Target, a Streptomyces killer toxin-like beta/gamma crystallin domain-containing protein from Streptomycetaceae: MITKRIARASTLALATAALAGTFTVGGAGNAFAASGGGCNGSTQQACVSVNGSTLVADAYTNFANSNCTVDLVLYDRSTGYRWDTMAGCGLGWSHYVGTQVPNPTPGHVYQTQLIVNWGAGNVGVTWSPELTA

Starting design, an 84-residue minibinder: SLEELAERALREARRAFAGSAMERFFDAVEEGIEQAVERALREGGVEELERRLRRALEALDEPPRSPREQKWRIQDFISELFQQ

Structure prediction before any mutation:
Amino acid sequence: MITKRIARASTLALATAALAGTFTVGGAGNAFAASGGGCNGSTQQACVSVNGSTLVADAYTNFANSNCTVDLVLYDRSTGYRWDTMAGCGLGWSHYVGTQVPNPTPGHVYQTQLIVNWGAGNVGVTWSPELTA
Amino acid sequence: SLEELAERALREARRAFAGSAMERFFDAVEEGIEQAVERALREGGVEELERRLRRALEALDEPPRSPREQKWRIQDFISELFQQ
Repeated sequence: MITKRIARASTLALATAALAGTFTVGGAGNAFAASGGGCNGSTQQACVSVNGSTLVADAYTNFANSNCTVDLVLYDRSTGYRWDTMAGCGLGWSHYVGTQVPNPTPGHVYQTQLIVNWGAGNVGVTWSPELTA
Repeated sequence: SLEELAERALREARRAFAGSAMERFFDAVEEGIEQAVERALREGGVEELERRLRRALEALDEPPRSPREQKWRIQDFISELFQQ
């Protein structure tokens, strides 16, 4: 329901970023009470968010070549437990779907890490913002 | 010294990466540490790199209880060294 209004309101970018449920629901309370999350980075971006009742880790890259490997790691910062997915890099804008956690533990802090390995001493590490479930 | 810490980190990383799910990351990590040391000796930042190397080594201190834990320790090692 709100998704269409968010897309229309104030040019998609503002509504999407501000209304991903983290900024506008502070203090409002909802079924899963999640706060935080989103994406961080530029040519390699690490993301964590909630879609419905499922926590989603994903990443984006925008590279001029694809001679690399990624390790996309979802951390439960509260327990130290983690999940990961490894894949080859894509060319240009590419999307990597990582772990999805149904009904994440309330109050736990989650965060996504994107490790990109280019070889020849070139390794990039990007962290998403933290998300409190 | 920086060089001694780096040599220890490379030795422990080679042992930890070998045969693991992260093995293919080792060559880039090795070269990255060597380049970081050379840059620190040339341009400064030796104390910061020493701190990163010590924290990275701590990630590998405890014996892993499973291949999954070994992978997690390798990820922590990489994070300490390459996180901005």

The site lay mostly on the target's strands. Binder helix 2 placed F25 against target T69, I115 and N117 and ran past target G119 and A120. Binder helix 4 met a charged patch of target D71, R82 and D84, including a salt bridge from binder D76 to target R82, and the binder's C-terminal end reached target V123 and W127.

All structures and binding outcomes described here were predicted computationally, not measured. At each step a script mutated the current lead, the best design up to that point. Residues belong to the binder unless labelled as the target's.

## Step 1: E31->Q, E38->A, S79->E

In the starting design, E31 rested against target A120, S79 hydrogen-bonded to target Q113, and E38 had no consistent partner on the target. When the binder took on these mutations, its predicted engagement was severely impaired. No reliable binding mode emerged. A longer, charged side chain may have fitted poorly at position 79, but its effect could not be separated from the others.

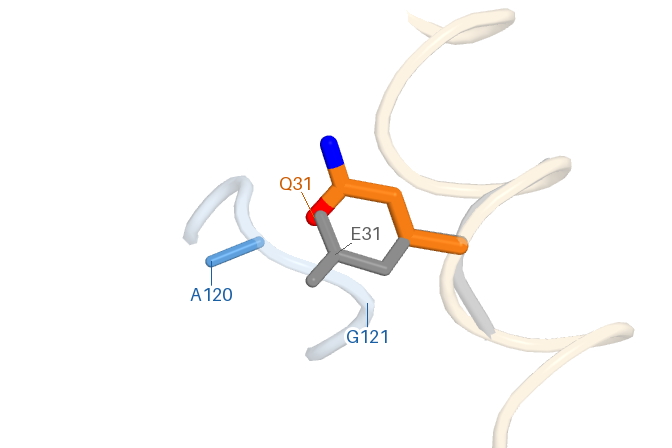
E31->Q near target A120 and G121, with the old side chain in gray, the new one in orange and target residues in blue. In every panel, a dashed line is a polar contact in that particular model; only those that persist from model to model count as bonds in the text.

## Step 2: Q83->T

Q83, in the C-terminal loop, lay against target W127 and hydrogen-bonded to it. Our model estimated that threonine boosted binding, and this variant became the current lead. T83 kept both interactions and added packing against target V125, while S79 gained a hydrogen bond to target W127. Threonine probably suited this spot by offering a hydroxyl for bonding beside a methyl group for the nonpolar surface.

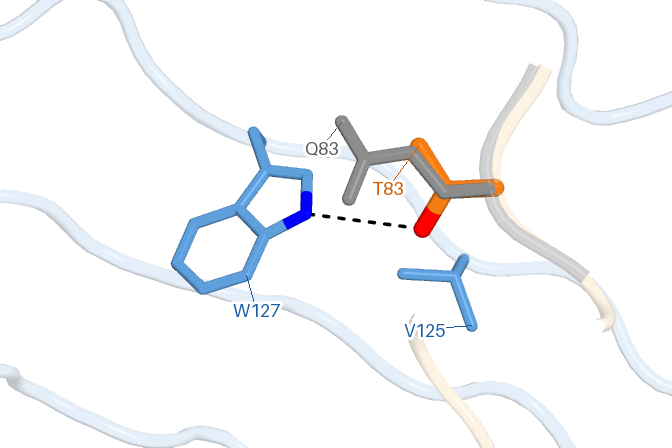
Q83->T with target V125 and W127.

## Step 3: M22->V, F25->N, E38->D

M22 touched target M86, F25 covered target T69, M86, I115 and N117, and E38 lay off the interface. With these mutations made, recognition of the target was expected to deteriorate sharply. The binder could not be placed with confidence. Exchanging an aromatic ring for a small amide on a largely nonpolar patch was a plausible cause, although the valine may also have contributed.

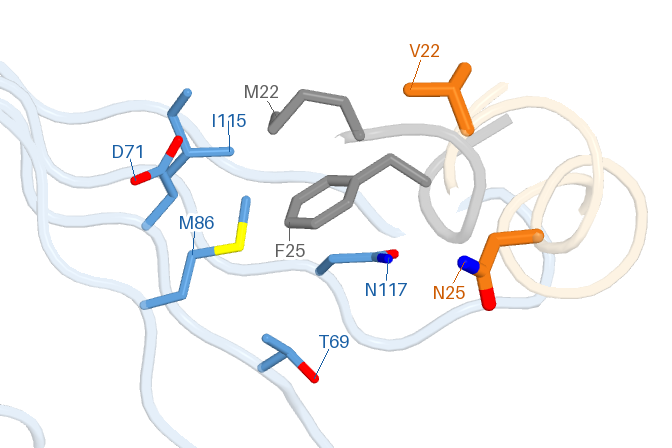
F25->N and M22->V with target T69, D71, M86, I115 and N117.

## Step 4: A36->K

A36, in helix 2, made no stable contact with the target. With lysine there, the binder's modelled engagement was greatly impaired. No dependable complex was obtained, and the contacts did not explain why.

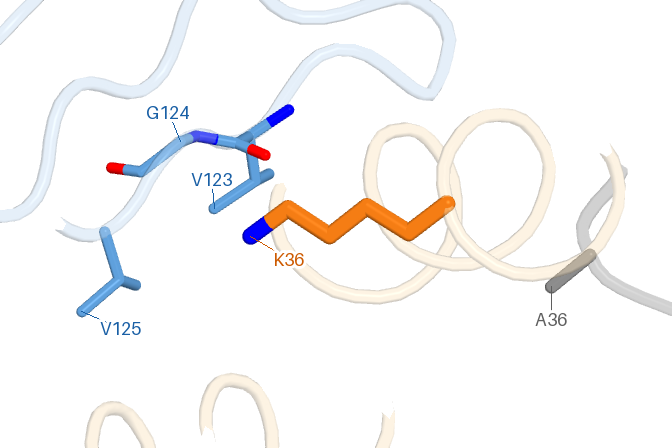
A36->K with target V123, G124 and V125.

## Step 5: W72->Y

W72, in helix 4, lay against target Y81 and R82 and shared a backbone hydrogen bond with the latter. Our model estimated that tyrosine diminished binding. Y72 still touched and hydrogen-bonded to target R82 but lost target Y81. Elsewhere, R68 settled against target Y81 and Q75 bonded to target R82. These gains apparently did not make up for the broader indole ring, which had spanned both target residues.

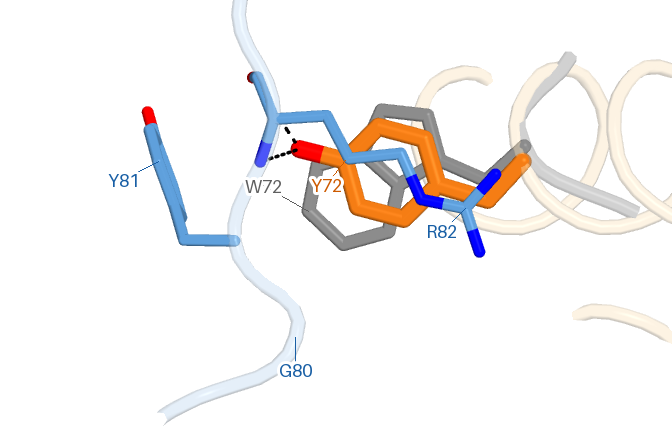
W72->Y with target G80, Y81 and R82.

## Step 6: W72->D

The same tryptophan, lying across target Y81 and R82, was changed to aspartate. Recognition of the target was predicted to deteriorate drastically. No convincing binding mode remained. Although aspartate can pair with arginine, it fared worse than tyrosine, suggesting that this position depended on aromatic surface more than on complementary charge.

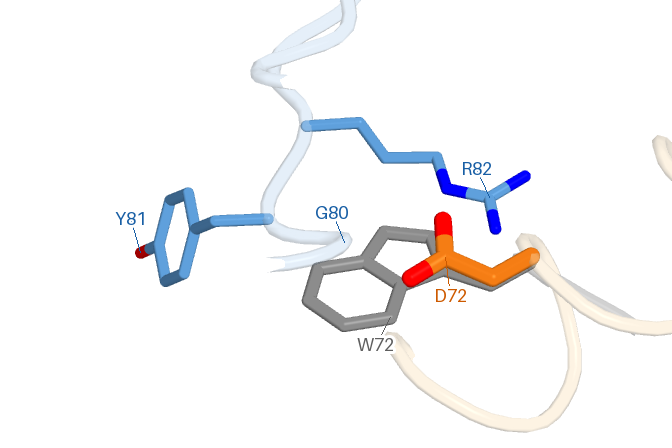
W72->D with target G80, Y81 and R82.

## Step 7: I78->A

I78, in helix 4, only grazed target I115, V123 and V125. Once the binder carried alanine, its computed engagement was severely impaired. Its placement on the target became uncertain. Despite its light contacts, isoleucine may have filled hydrophobic space at the interface or supported the packing of the binder's own helices.

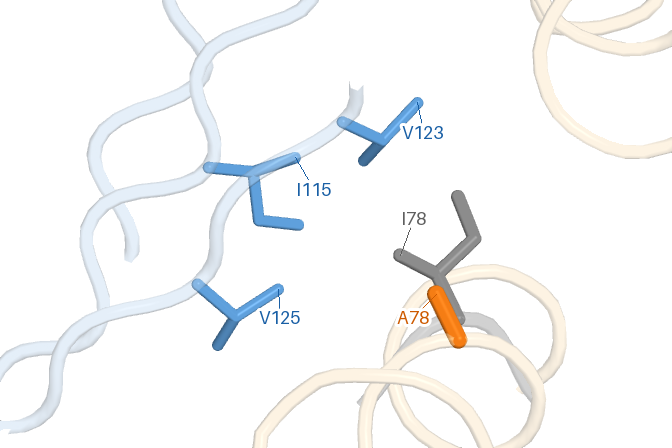
I78->A with target I115, V123 and V125.

## Step 8: A6->D, R39->G, R68->K

A6 in helix 1 and R39 in helix 2 had no regular target contacts, while R68 brushed target Y81. Our model estimated that the combination greatly diminished binding. It gave no trustworthy complex. Aspartate and glycine both tend to destabilize helices, so the fold may have suffered, though no single mutation could be blamed.

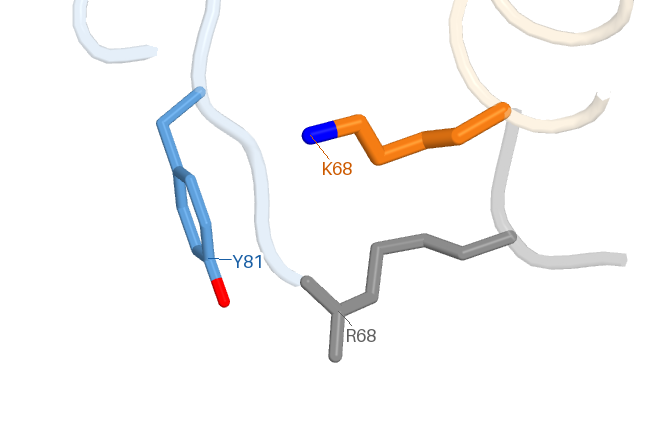
R68->K with target Y81.

## Step 9: E7->Y, A28->K, E30->W

A28 sat against target G119, whereas E7 and E30 lacked lasting target contacts. With these mutations in place, recognition was expected to deteriorate steeply. The complex was poorly defined. Alanine facing glycine allows a close approach that lysine might have obstructed, but the new aromatic residues could also have been responsible.

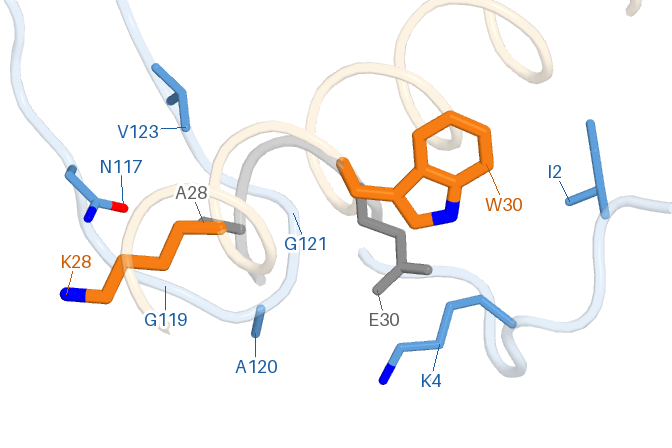
A28->K and E30->W with target residues including N117, G119, A120 and G121.

## Step 10: A28->L, E38->Y, Q75->K

A28 faced target G119, E38 was outside the interface, and Q75 hydrogen-bonded to target D71 while touching target V73. When the binder took on this set, its predicted engagement was heavily impaired. No reliable arrangement was found. Leucine may have crowded position 28, or lysine, despite the nearby acid, may have replaced poorly an amide that can both donate and accept hydrogen bonds.

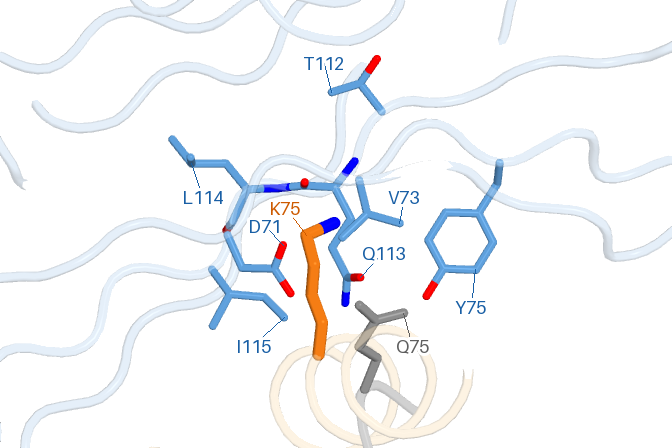
Q75->K with target residues including D71, V73, Q113 and I115.

## Step 11: Q35->Y

Q35, in helix 2, lightly touched the target loop at A120 and G121. Our model estimated that tyrosine diminished binding. Y35 found no stable partner on the target, and T83 lost its packing against target V125. The bulky ring may have suited the loop less than a flexible amide, shifting how the binder sat.

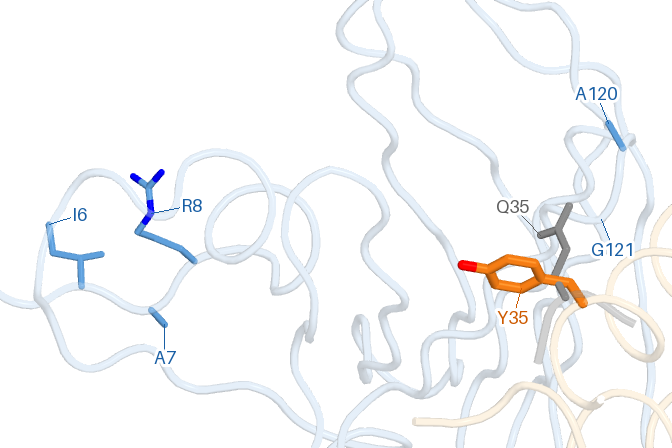
Q35->Y with target I6, A7, R8, A120 and G121.

## Step 12: M22->I

M22, in the loop before helix 2, leaned on target M86. With isoleucine substituted, recognition was predicted to deteriorate sharply. The binder had no well-defined position on the target. Hydrophobicity alone seemed insufficient here: isoleucine, like the valine in step 3, branches near the backbone and lacks methionine's flexible reach.

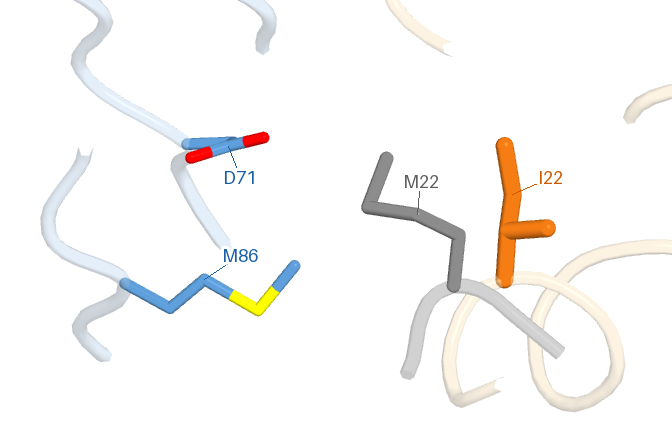
M22->I with target D71 and M86.

## Step 13: E34->S, E38->L, K71->R

K71 lay against target D84 and formed a salt bridge with it, while neither glutamate consistently met the target. With these mutations, the binder's modelled engagement was greatly impaired. No credible complex resulted. Arginine preserved the charge, so its different shape or the changes in helix 2 may have been at fault.

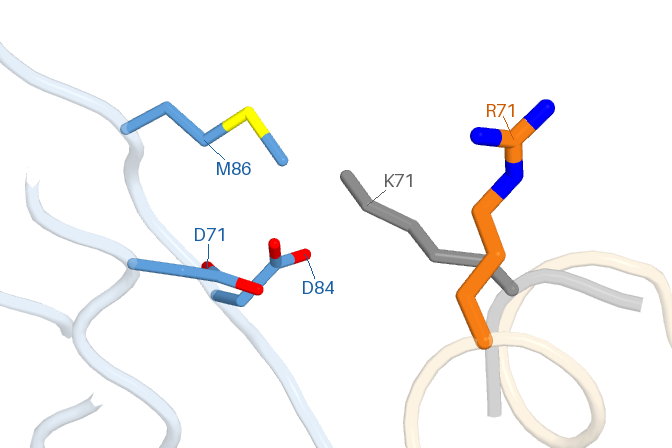
K71->R with target D71, D84 and M86.

## Step 14: E34->R, R68->D, W72->E

E34 had no stable target contact, R68 skimmed target Y81, and W72 covered target Y81 and R82. Our model estimated that these mutations drastically diminished binding. The binder could not be positioned reliably. Loss of the aromatic ring was a likely contributor, given the result with aspartate alone in step 6.

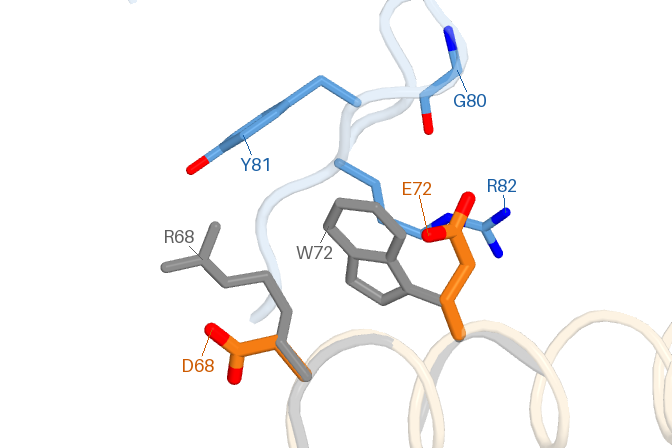
W72->E and R68->D with target G80, Y81 and R82.

## Step 15: R24->V, F26->Y, D61->A

R24 made glancing contact with target M86 and N117, while F26 and the loop residue D61 had no steady partners there. With these mutations made, recognition was predicted to improve, and the variant became the current lead. V24 formed a backbone hydrogen bond with target N117, whereas Y26 and A61 stayed off the interface. Q75 gained a bond to target R82, although S79 lost its bond to target W127 and T83 its packing against target V125. A smaller residue at position 24 may have let the backbone approach, but the benefit could be assigned only to the whole set.

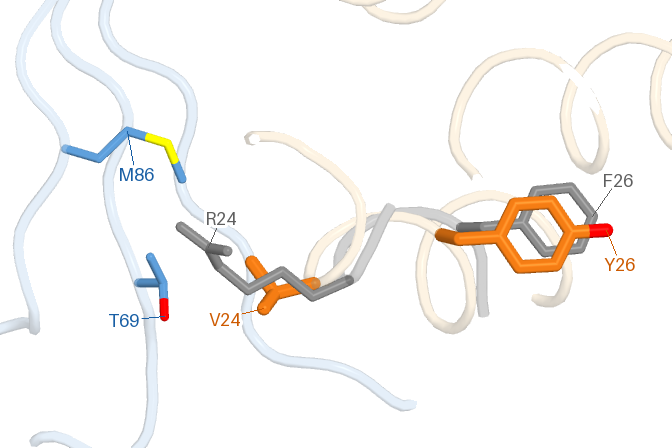
R24->V and F26->Y with target T69 and M86.

## Step 16: E30->A, A36->K, L41->R

E30, A36 and L41 all lay in helix 2 without persistent target contacts. When the binder took on these mutations, its predicted engagement was enhanced, making this the current lead. The new residues also stayed off the target, but Q35 gained a hydrogen bond to the backbone of target A120, suggesting an indirect adjustment of the helix. A36->K had been very damaging alone in step 4, so its effect apparently depended on the accompanying mutations or those from step 15.

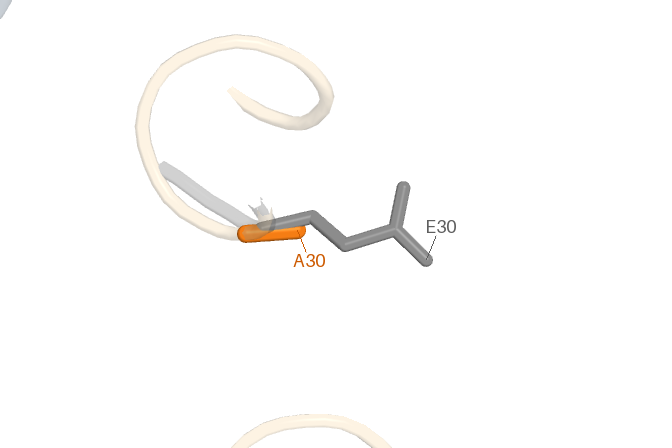
E30->A, with no target residue near enough to be drawn.

## Step 17: K71->D

K71 still formed its salt bridge with target D84. Our model estimated that aspartate greatly diminished binding, and the current lead was retained. The new side chain made no stable target contact. Q75 also lost hydrogen bonds to target R82 and D84, and T83 lost its bond to target W127. Repulsion from target D84 probably unsettled helix 4 along its length.

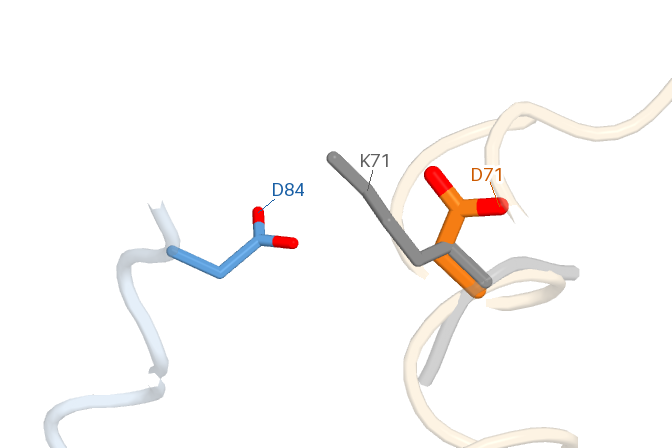
K71->D with target D84.

## The final design and the target's preferences

The best design overall came from step 16: SLEELAERALREARRAFAGSAMEVFYDAVAEGIEQKVERARREGGVEELERRLRRALEALAEPPRSPREQKWRIQDFISELFTQ

It carried Q83->T, R24->V, F26->Y, D61->A, E30->A, A36->K and L41->R. Its predicted binding was far better than that of the starting design, and its interface was modelled with confidence.

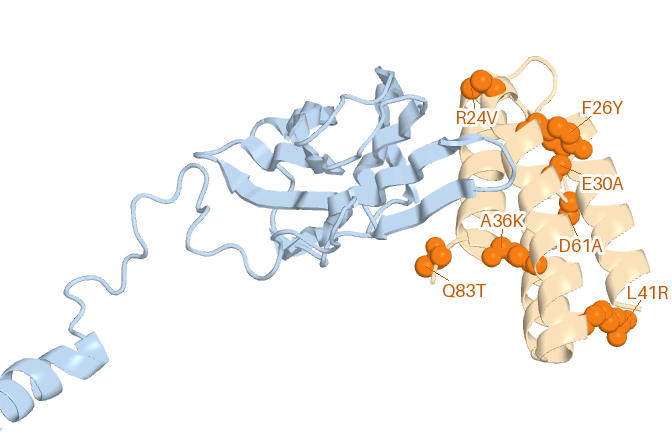
The final complex, with the target in pale blue, the binder in pale orange and side chains that differ from the start as orange spheres.

On helix 4, the predictions favored lysine at 71 opposite target D84, tryptophan at 72 across target Y81 and R82, and a bulky hydrophobic residue at 78 against target I115. In the loops, they favored flexible methionine at 22 beside target M86 and compact, polar threonine at 83 beside target W127. Glutamine was preferred to tyrosine at 35, near target A120. Each of these preferences was supported by a single mutation.

Evidence was weaker for aromatic F25, small A28, neutral hydrogen-bonding Q75 and S79, and compact V24, which were changed only in combinations. The salt bridge from D76 to target R82 and the packing of F82 against target V123 persisted but were never tested. Overall, the predictions disfavored acidic residues at 71 or 72, smaller side chains at 72 or 78, and branching near the backbone at 22. They favored keeping the central contacts intact and refining their surroundings, where even a residue off the interface had to be judged in its sequence context.